# Nanobody substitutions against a Bacillaceae DUF2812 domain-containing protein

Target sequence: MKKQKDKRYISSGGLAFSEGKDMKKLSKLAKKGWILQSFAPLGYTLRKSNPRHLIYSLDYQDVPKAEMEGYYAIFRAGGWKPVCSAGGMHIFSAVPGMRPIYTGRSTIV

Starting nanobody, numbered sequentially along the chain: DVQLVESGGGLVQPGGSLRLSCAASESIANIIAMAWYRQGPGEQRELVAVILSNLGTDYADSVKGRFTISRDNAKNMVYLLMSNLRPEDTAVYYCNRNFKKPWGQGTQVTVSS

This is the structural model for those sequences.
């Protein structure tokens, strides 16, 4: 069988130490046409697509299913599109320069 | 906790306008998101509009171009200006903070066809 040429896995350096570093790495890969698709057990799965100028941000929030649309709407109102979620981890993308939103941390001031 | 009281509903003809108000018992300046939801007869509650503390907004597709959400932090008020109302806009409208419970009593909007 041929390898999947349109999928790629990258590992995380650990979210406690490398959250911002991971988001910057994902942004660099998006410029090369590797677009974040999902979380993977120890990292991320990417799909080959057109190159894009994206930035990524991670928010931690335990969101019941019934509240998910209201949760995502906060991010859309701030210019962020939902990309993927796993448990209480949610990654969003935006155009460069957009200010991150964090709901599970101290108030953003 | 912050209490939210909705008002400004009523009976209106199709094509009419209403402005809903949401009065908060405490400052809303530090509340990241304020929103309006609605629930029609026998329907699930649906998001209508959201406004952030930085004034970014998002709208349900069904109301884009007809409804405008705004906030006045000095008065602790959130508004929903509804224009070109349709019978399908008939619902109880609820104001909410940060996408979470609890829900208030709401304000009834009835658009008679």

All structures and binding effects here come from computer prediction, not measurement.

## Step 1: Ile32 to Leu, Leu55 to Gly

Q: Binder Ile32, in CDR1, grazes target Ile74 and Tyr102, while Leu55, in CDR2, has no steady contact. Is a variant with Leu32 and Gly55 predicted to outperform the starting design?

A: Yes, it outperforms in the prediction and becomes the reference, the best design so far. Leu32 settles against target Ile74, while Gly55 stays clear. Closer hydrophobic packing is a plausible reason, though neither substitution is tested alone.

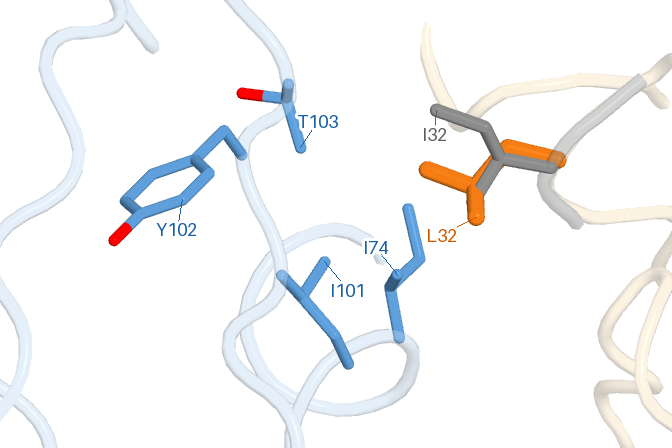
Ile32 to Leu near target Ile74 and Tyr102, with the old side chain gray, the new one orange and target residues blue. Each close-up shows one of several predicted models, with close polar atoms joined by dashes; a bond that most other predictions lack is treated as absent in the text.

## Step 2: Asn98 to Leu, Phe99 to Ile

Q: In binder CDR3, Asn98 has no steady contact, while Phe99 lies against target Gln61, Val63, Glu67, Gly70, Tyr71 and Ile74. Is the Leu98, Ile99 variant predicted to bind more strongly or more weakly?

A: More strongly, by prediction, so both substitutions join the reference. Leu98 meets target Ile74. Ile99 keeps Gln61 and Tyr71 and forms a backbone hydrogen bond with Glu67. Binder Leu47 now reaches target Gly70, and binder Lys100 gains contact with Pro64 and a salt bridge to Asp62. Two aliphatic side chains may seat the loop better than one bulky ring.

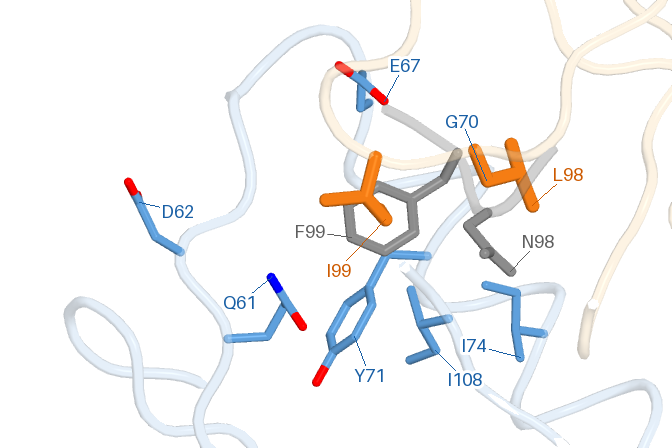
Asn98 to Leu and Phe99 to Ile near target Gln61, Glu67, Tyr71 and Ile74, with the old binder overlaid on the new pose.

## Step 3: Asn30 to Trp, Gly56 to Trp

Q: Binder Asn30 (CDR1) brushes target Ser106 and Thr107, and Gly56 (CDR2) brushes Ala77. Does tryptophan at both positions disrupt the predicted association?

A: Yes, predicted association is severely disrupted, and the reference stands. No reliable pose emerges, so new contacts cannot be read. The large rings may crowd the edges of the interface.

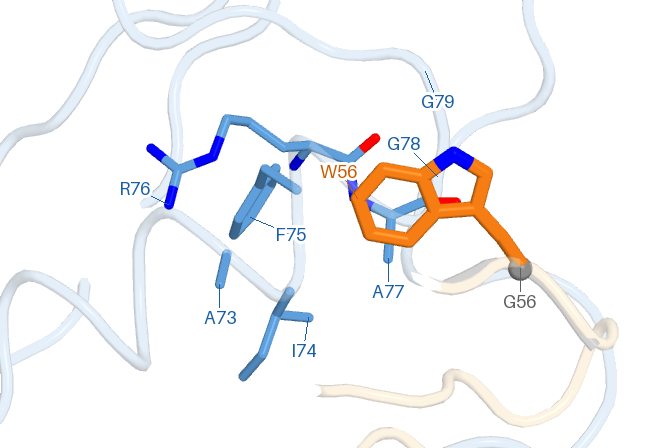
Gly56 to Trp near target Ala77, overlaid on the reference pose.

## Step 4: Leu32 to Thr, Lys101 to Tyr

Q: Binder Leu32 now nestles among target Ile74, Ile101, Thr107 and Ile108, while binder Lys101 (CDR3) has no steady contact. Do Thr32 and Tyr101 improve predicted binding, or are they a liability?

A: They are a large predicted liability and are dropped. Thr32 only skims target Ile101, and Tyr101 finds no partner. Binder Leu98 gains target Gly70, but binder Asp58 loses its packing against Arg76. Threonine is probably too short and polar for this mostly hydrophobic patch.

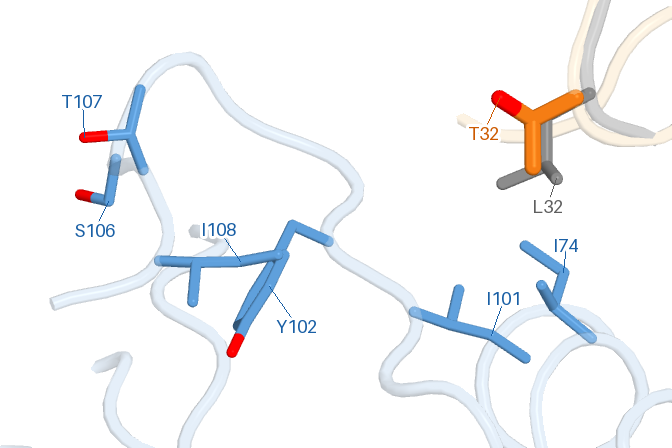
Leu32 to Thr among target Ile74, Ile101, Thr107 and Ile108.

## Step 5: Asn30 to Arg, Ile99 to Tyr

Q: Binder Asn30 lightly touches target Ser106 and Thr107; Ile99 contacts Gln61 and Tyr71 and hydrogen-bonds to Glu67. Is the Arg30, Tyr99 variant expected to outperform the reference?

A: No, it is expected to underperform badly and is set aside. Its placement is uncertain. Tyrosine may be too bulky beside Leu98, though arginine could also contribute.

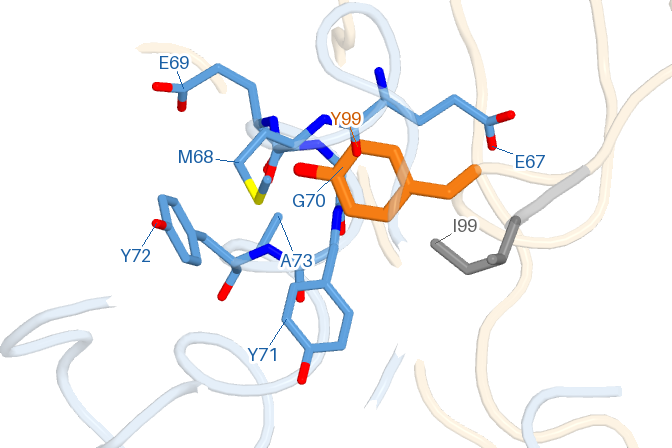
Ile99 to Tyr near target Glu67 and Tyr71, overlaid on the reference pose.

## Step 6: Leu52 to Arg, Thr57 to His

Q: In binder CDR2, Leu52 rests on target Ile74 and Ala77, and Thr57 grazes Ala77. Is the Arg52, His57 variant a stronger or weaker predicted binder?

A: Far weaker in the model, with no dependable pose, so the reference holds. Arg52 would bring a charge onto a nonpolar helix face, which is likely costly.

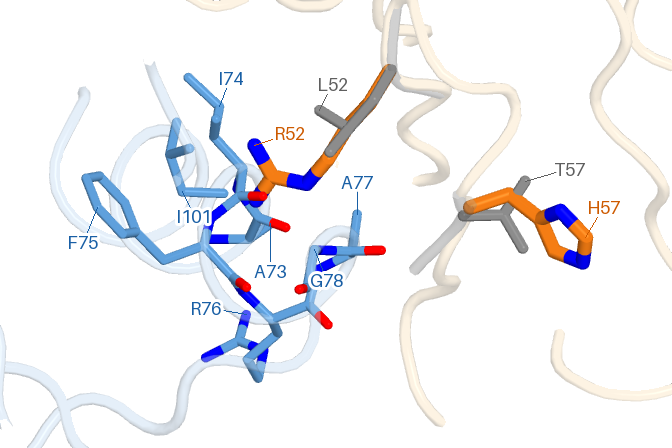
Leu52 to Arg and Thr57 to His near target Ile74 and Ala77, overlaid on the reference pose.

## Step 7: Thr57 to Ile, Leu98 to Met

Q: Binder Thr57 skims target Ala77, and Leu98 sits against Ile74. Do Ile57 and Met98 disrupt the modelled association?

A: Yes, modelled association suffers greatly, and neither is kept. Ile57 still only skims Ala77, and Met98 touches both Gly70 and Ile74. However, binder Leu47 loses target Gly70, Ile99 loses Gln61, and Asp58 loses its salt bridge to Arg76. The longer methionine may nudge its neighbors out of place.

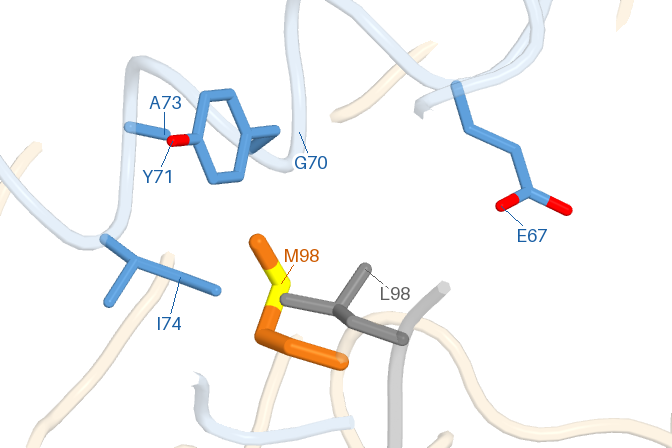
Leu98 to Met beside target Gly70 and Ile74.

## Step 8: Asp58 to Gln, Ile99 to Leu

Q: Binder Asp58 (CDR2) lies against target Ala73, Arg76 and Ala77, forming a salt bridge with Arg76. Ile99 meets Gln61, Glu67 and Tyr71. Do Gln58 and Leu99 help or hurt predicted binding?

A: They hurt predicted binding greatly and are discarded. The pose is unresolved. Neutral glutamine cannot form the salt bridge, and leucine's different branching may also matter.

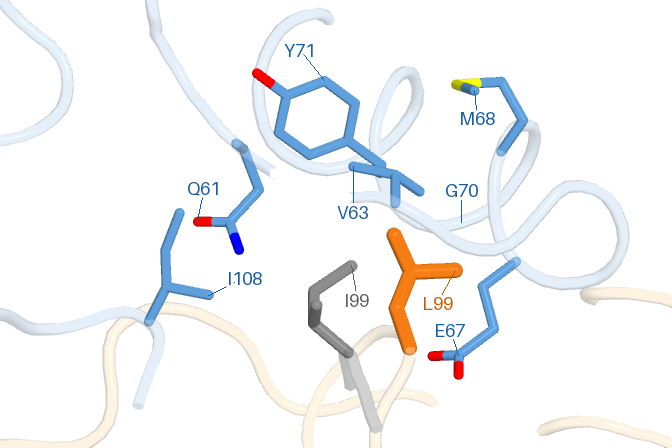
Ile99 to Leu near target Gln61, Glu67 and Tyr71, overlaid on the reference pose.

## Step 9: Ile31 to Met, Leu32 to Phe

Q: Binder Ile31 (CDR1) brushes target Thr107, and Leu32 contacts Ile74, Ile101, Thr107 and Ile108. Is the Met31, Phe32 variant predicted to outperform the reference?

A: No, it falls far short in the prediction and is not retained. Without a trustworthy pose, one can only suspect that phenylalanine overfills leucine's space.

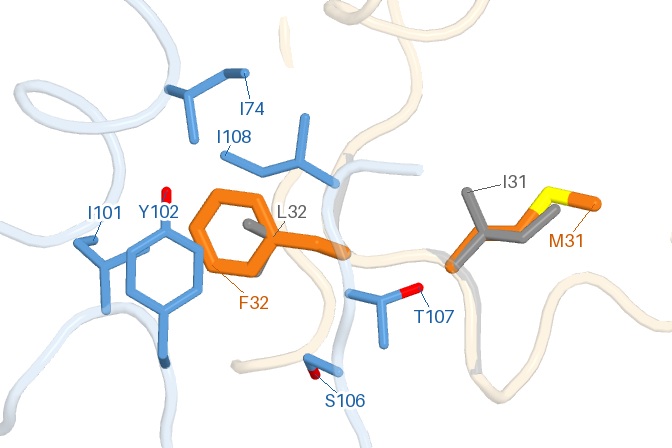
Ile31 to Met and Leu32 to Phe near target Ile74, Thr107 and Ile108, overlaid on the reference pose.

## Step 10: Leu98 to Asp, Ile99 to Leu

Q: Binder Leu98 leans on target Ile74, and Ile99 engages Gln61, Glu67 and Tyr71. Is the Asp98, Leu99 variant expected to bind more strongly or more weakly?

A: Much more weakly, by prediction, leaving the reference unchanged. The pose shifts: Asp98 has no steady contact, and Leu99 lies against Gly70, Tyr71 and Ile74. Binder Lys100 loses target Pro64, its Asp62 salt bridge and its backbone hydrogen bond to Glu67. A carboxylate probably suits Ile74 poorly, unsettling the loop.

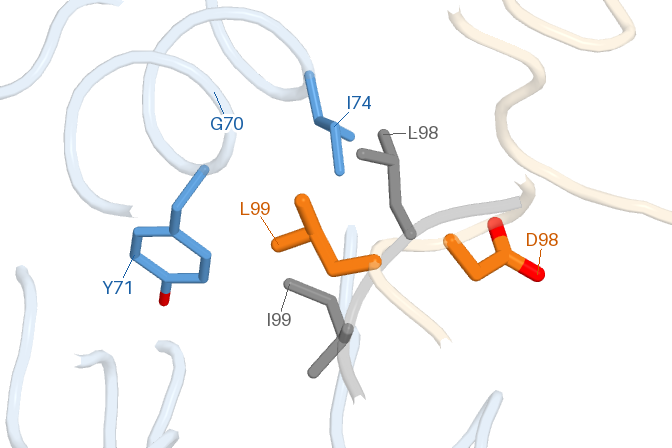
Leu98 to Asp and Ile99 to Leu near target Gly70, Tyr71 and Ile74, with the old binder overlaid on the new pose.

## Step 11: Asp58 to Ile, Ile99 to Leu

Q: Binder Asp58 pairs with target Arg76, and Ile99 contacts Gln61, Glu67 and Tyr71. Do Ile58 and Leu99 disrupt the computed association?

A: Yes, computed association is heavily disrupted, and the reference stays. No pose is convincing. Isoleucine might suit the nearby target alanines but offers Arg76 no countercharge; Leu99 may share the blame.

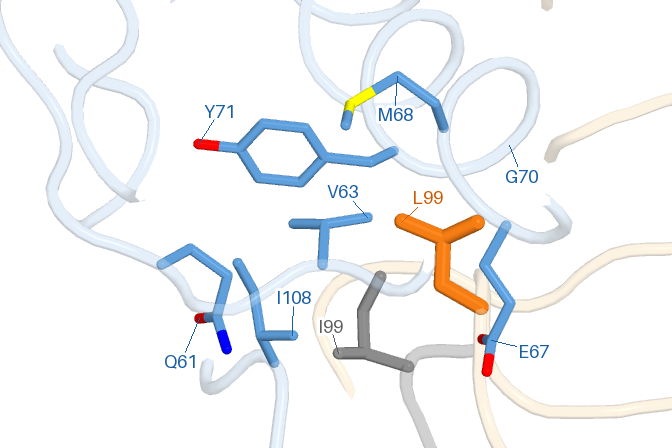
Ile99 to Leu beside target Gln61, Val63 and Tyr71, overlaid on the reference pose.

## Step 12: Asp58 to Tyr, Ile99 to Phe

Q: Binder Asp58 touches target Ala73, Arg76 and Ala77, and Ile99 touches Gln61, Glu67 and Tyr71. Do Tyr58 and a return to Phe99 improve predicted binding, or are they a liability?

A: They are a major predicted liability and are rejected. The pose is uncertain. The starting design accommodates Phe99, so suspicion falls on the lost salt bridge, or on the ring fitting poorly beside Leu98.

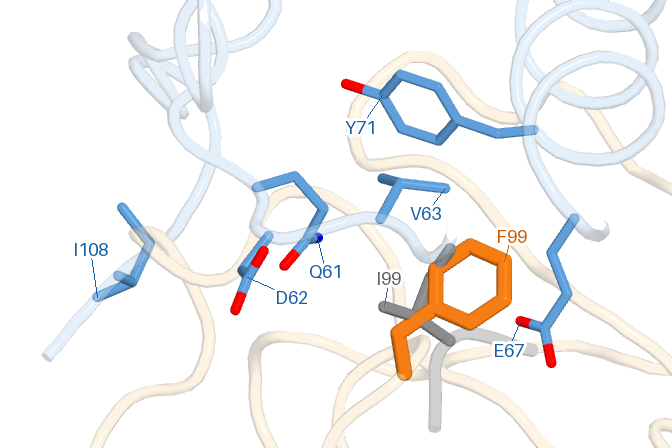
Ile99 to Phe near target Gln61, Glu67 and Tyr71.

## Step 13: Val50 to Lys, Arg97 to Trp

Q: Binder Val50 (CDR2) sits against target Ala73 and Ile74, while Arg97 (CDR3) has no steady contact. Is the Lys50, Trp97 variant predicted to outperform the reference?

A: No, it is predicted to do far worse and is abandoned. The model cannot place it reliably. Lysine may bury a charge against the helix, and tryptophan could reshape CDR3.

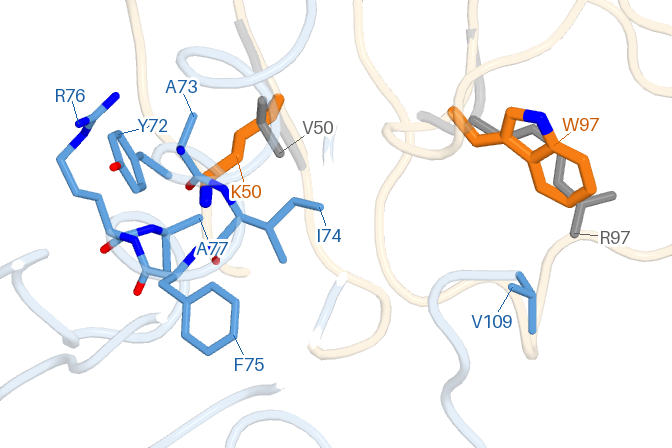
Val50 to Lys and Arg97 to Trp with target Ala73 and Ile74, overlaid on the reference pose.

## Step 14: Leu52 to Arg, Gly56 to Asp

Q: Binder Leu52 covers target Ile74 and Ala77, and Gly56 grazes Ala77. Is the Arg52, Asp56 variant a stronger or weaker predicted binder?

A: Much weaker in the model, with no settled pose, so it is dropped. Arg52 has now fared poorly with two different partners, suggesting that this spot needs a hydrophobic side chain.

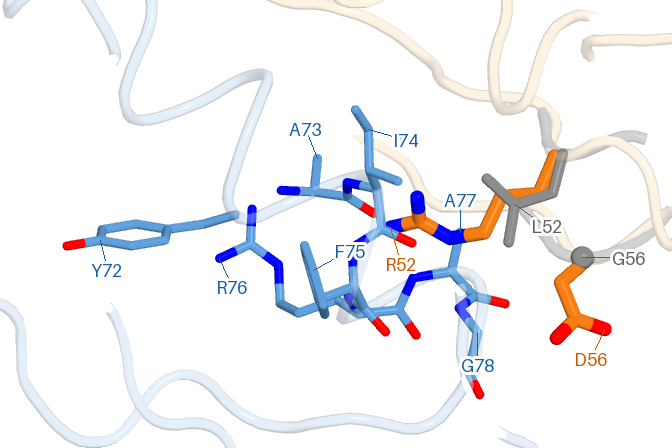
Leu52 to Arg and Gly56 to Asp near target Ile74 and Ala77, overlaid on the reference pose.

## Step 15: Val50 to Asp, Gly56 to Ala

Q: Binder Val50 contacts target Ala73 and Ile74, and Gly56 lies just within reach of Ala77. Do Asp50 and Ala56 disrupt the predicted association?

A: Yes, predicted association is badly disrupted, and the reference remains. No credible pose appears. Charge of either sign seems unwelcome at position 50, though losing glycine may also count.

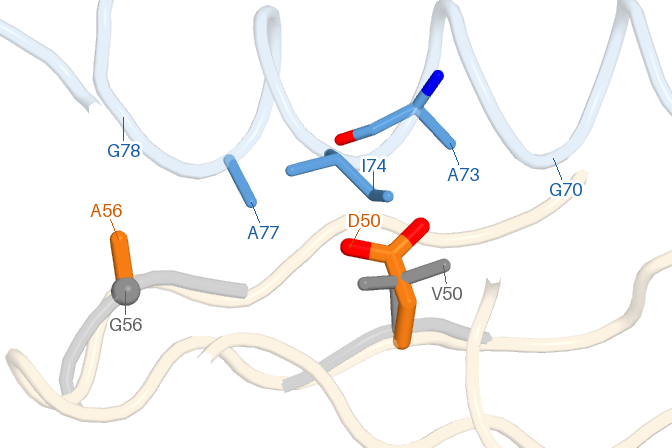
Val50 to Asp and Gly56 to Ala near target Ala73, Ile74 and Ala77, overlaid on the reference pose.

## Step 16: Leu32 to Ile, Gly56 to Phe

Q: Binder Leu32 meets target Ile74, Ile101, Thr107 and Ile108, and Gly56 brushes Ala77. Do a return to Ile32 and a new Phe56 help or hurt predicted binding?

A: They hurt predicted binding severely and are not adopted. The pose is again doubtful. Ile32 made only light contact originally, and every replacement of Gly56, small or large, accompanies a steep decline, perhaps because the loop needs glycine's backbone freedom.

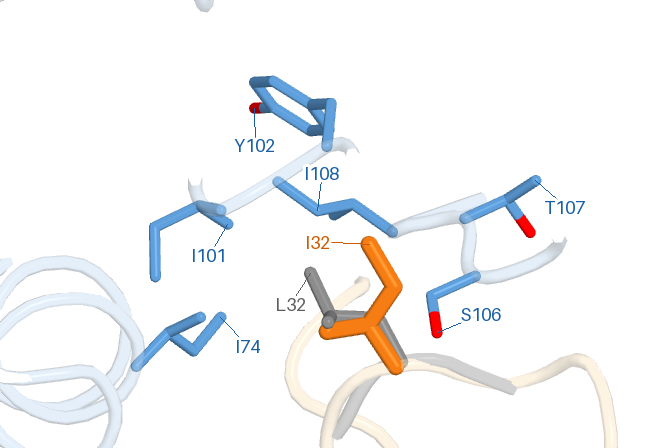
Leu32 to Ile near target Ile74, Ile101 and Ile108, overlaid on the reference pose.

## The final design

The best design overall comes from step 2 and carries Ile32 to Leu, Leu55 to Gly, Asn98 to Leu and Phe99 to Ile. Its interface is confidently modelled, and its predicted binding far exceeds the starting design's.

Final sequence: DVQLVESGGGLVQPGGSLRLSCAASESIANILAMAWYRQGPGEQRELVAVILSNGGTDYADSVKGRFTISRDNAKNMVYLLMSNLRPEDTAVYYCNRLIKKPWGQGTQVTVSS

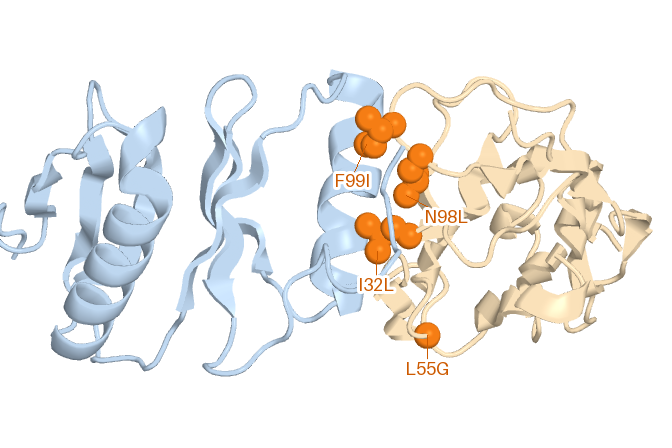
The final complex, with the target pale blue, the binder pale orange and side chains that differ from the start as orange spheres.

## What the predictions favor for this target

The predictions favor small to medium aliphatic side chains around the target helix bearing Ile74. Binder Leu32, Ala33, Val50, Leu52 and Leu98 all touch that residue, with Leu32 also reaching the target loop residues Ile101, Thr107 and Ile108, and framework Leu47 covering Gly70. Binder Ile99 lies against target Gln61 and Tyr71, and both Ile99 and Lys100 make backbone hydrogen bonds with Glu67. Two salt bridges flank this core: binder Asp58 with target Arg76, and binder Lys100 with target Asp62.

The predictions disfavor charge at binder positions 50, 52 and 98, loss of the acid at 58, and replacement of Gly56. Even conservative changes to Leu32, Leu98 or Ile99 accompany large predicted losses, so shape seems to matter alongside hydrophobicity. Because substitutions always come in pairs, each single-position preference remains an inference.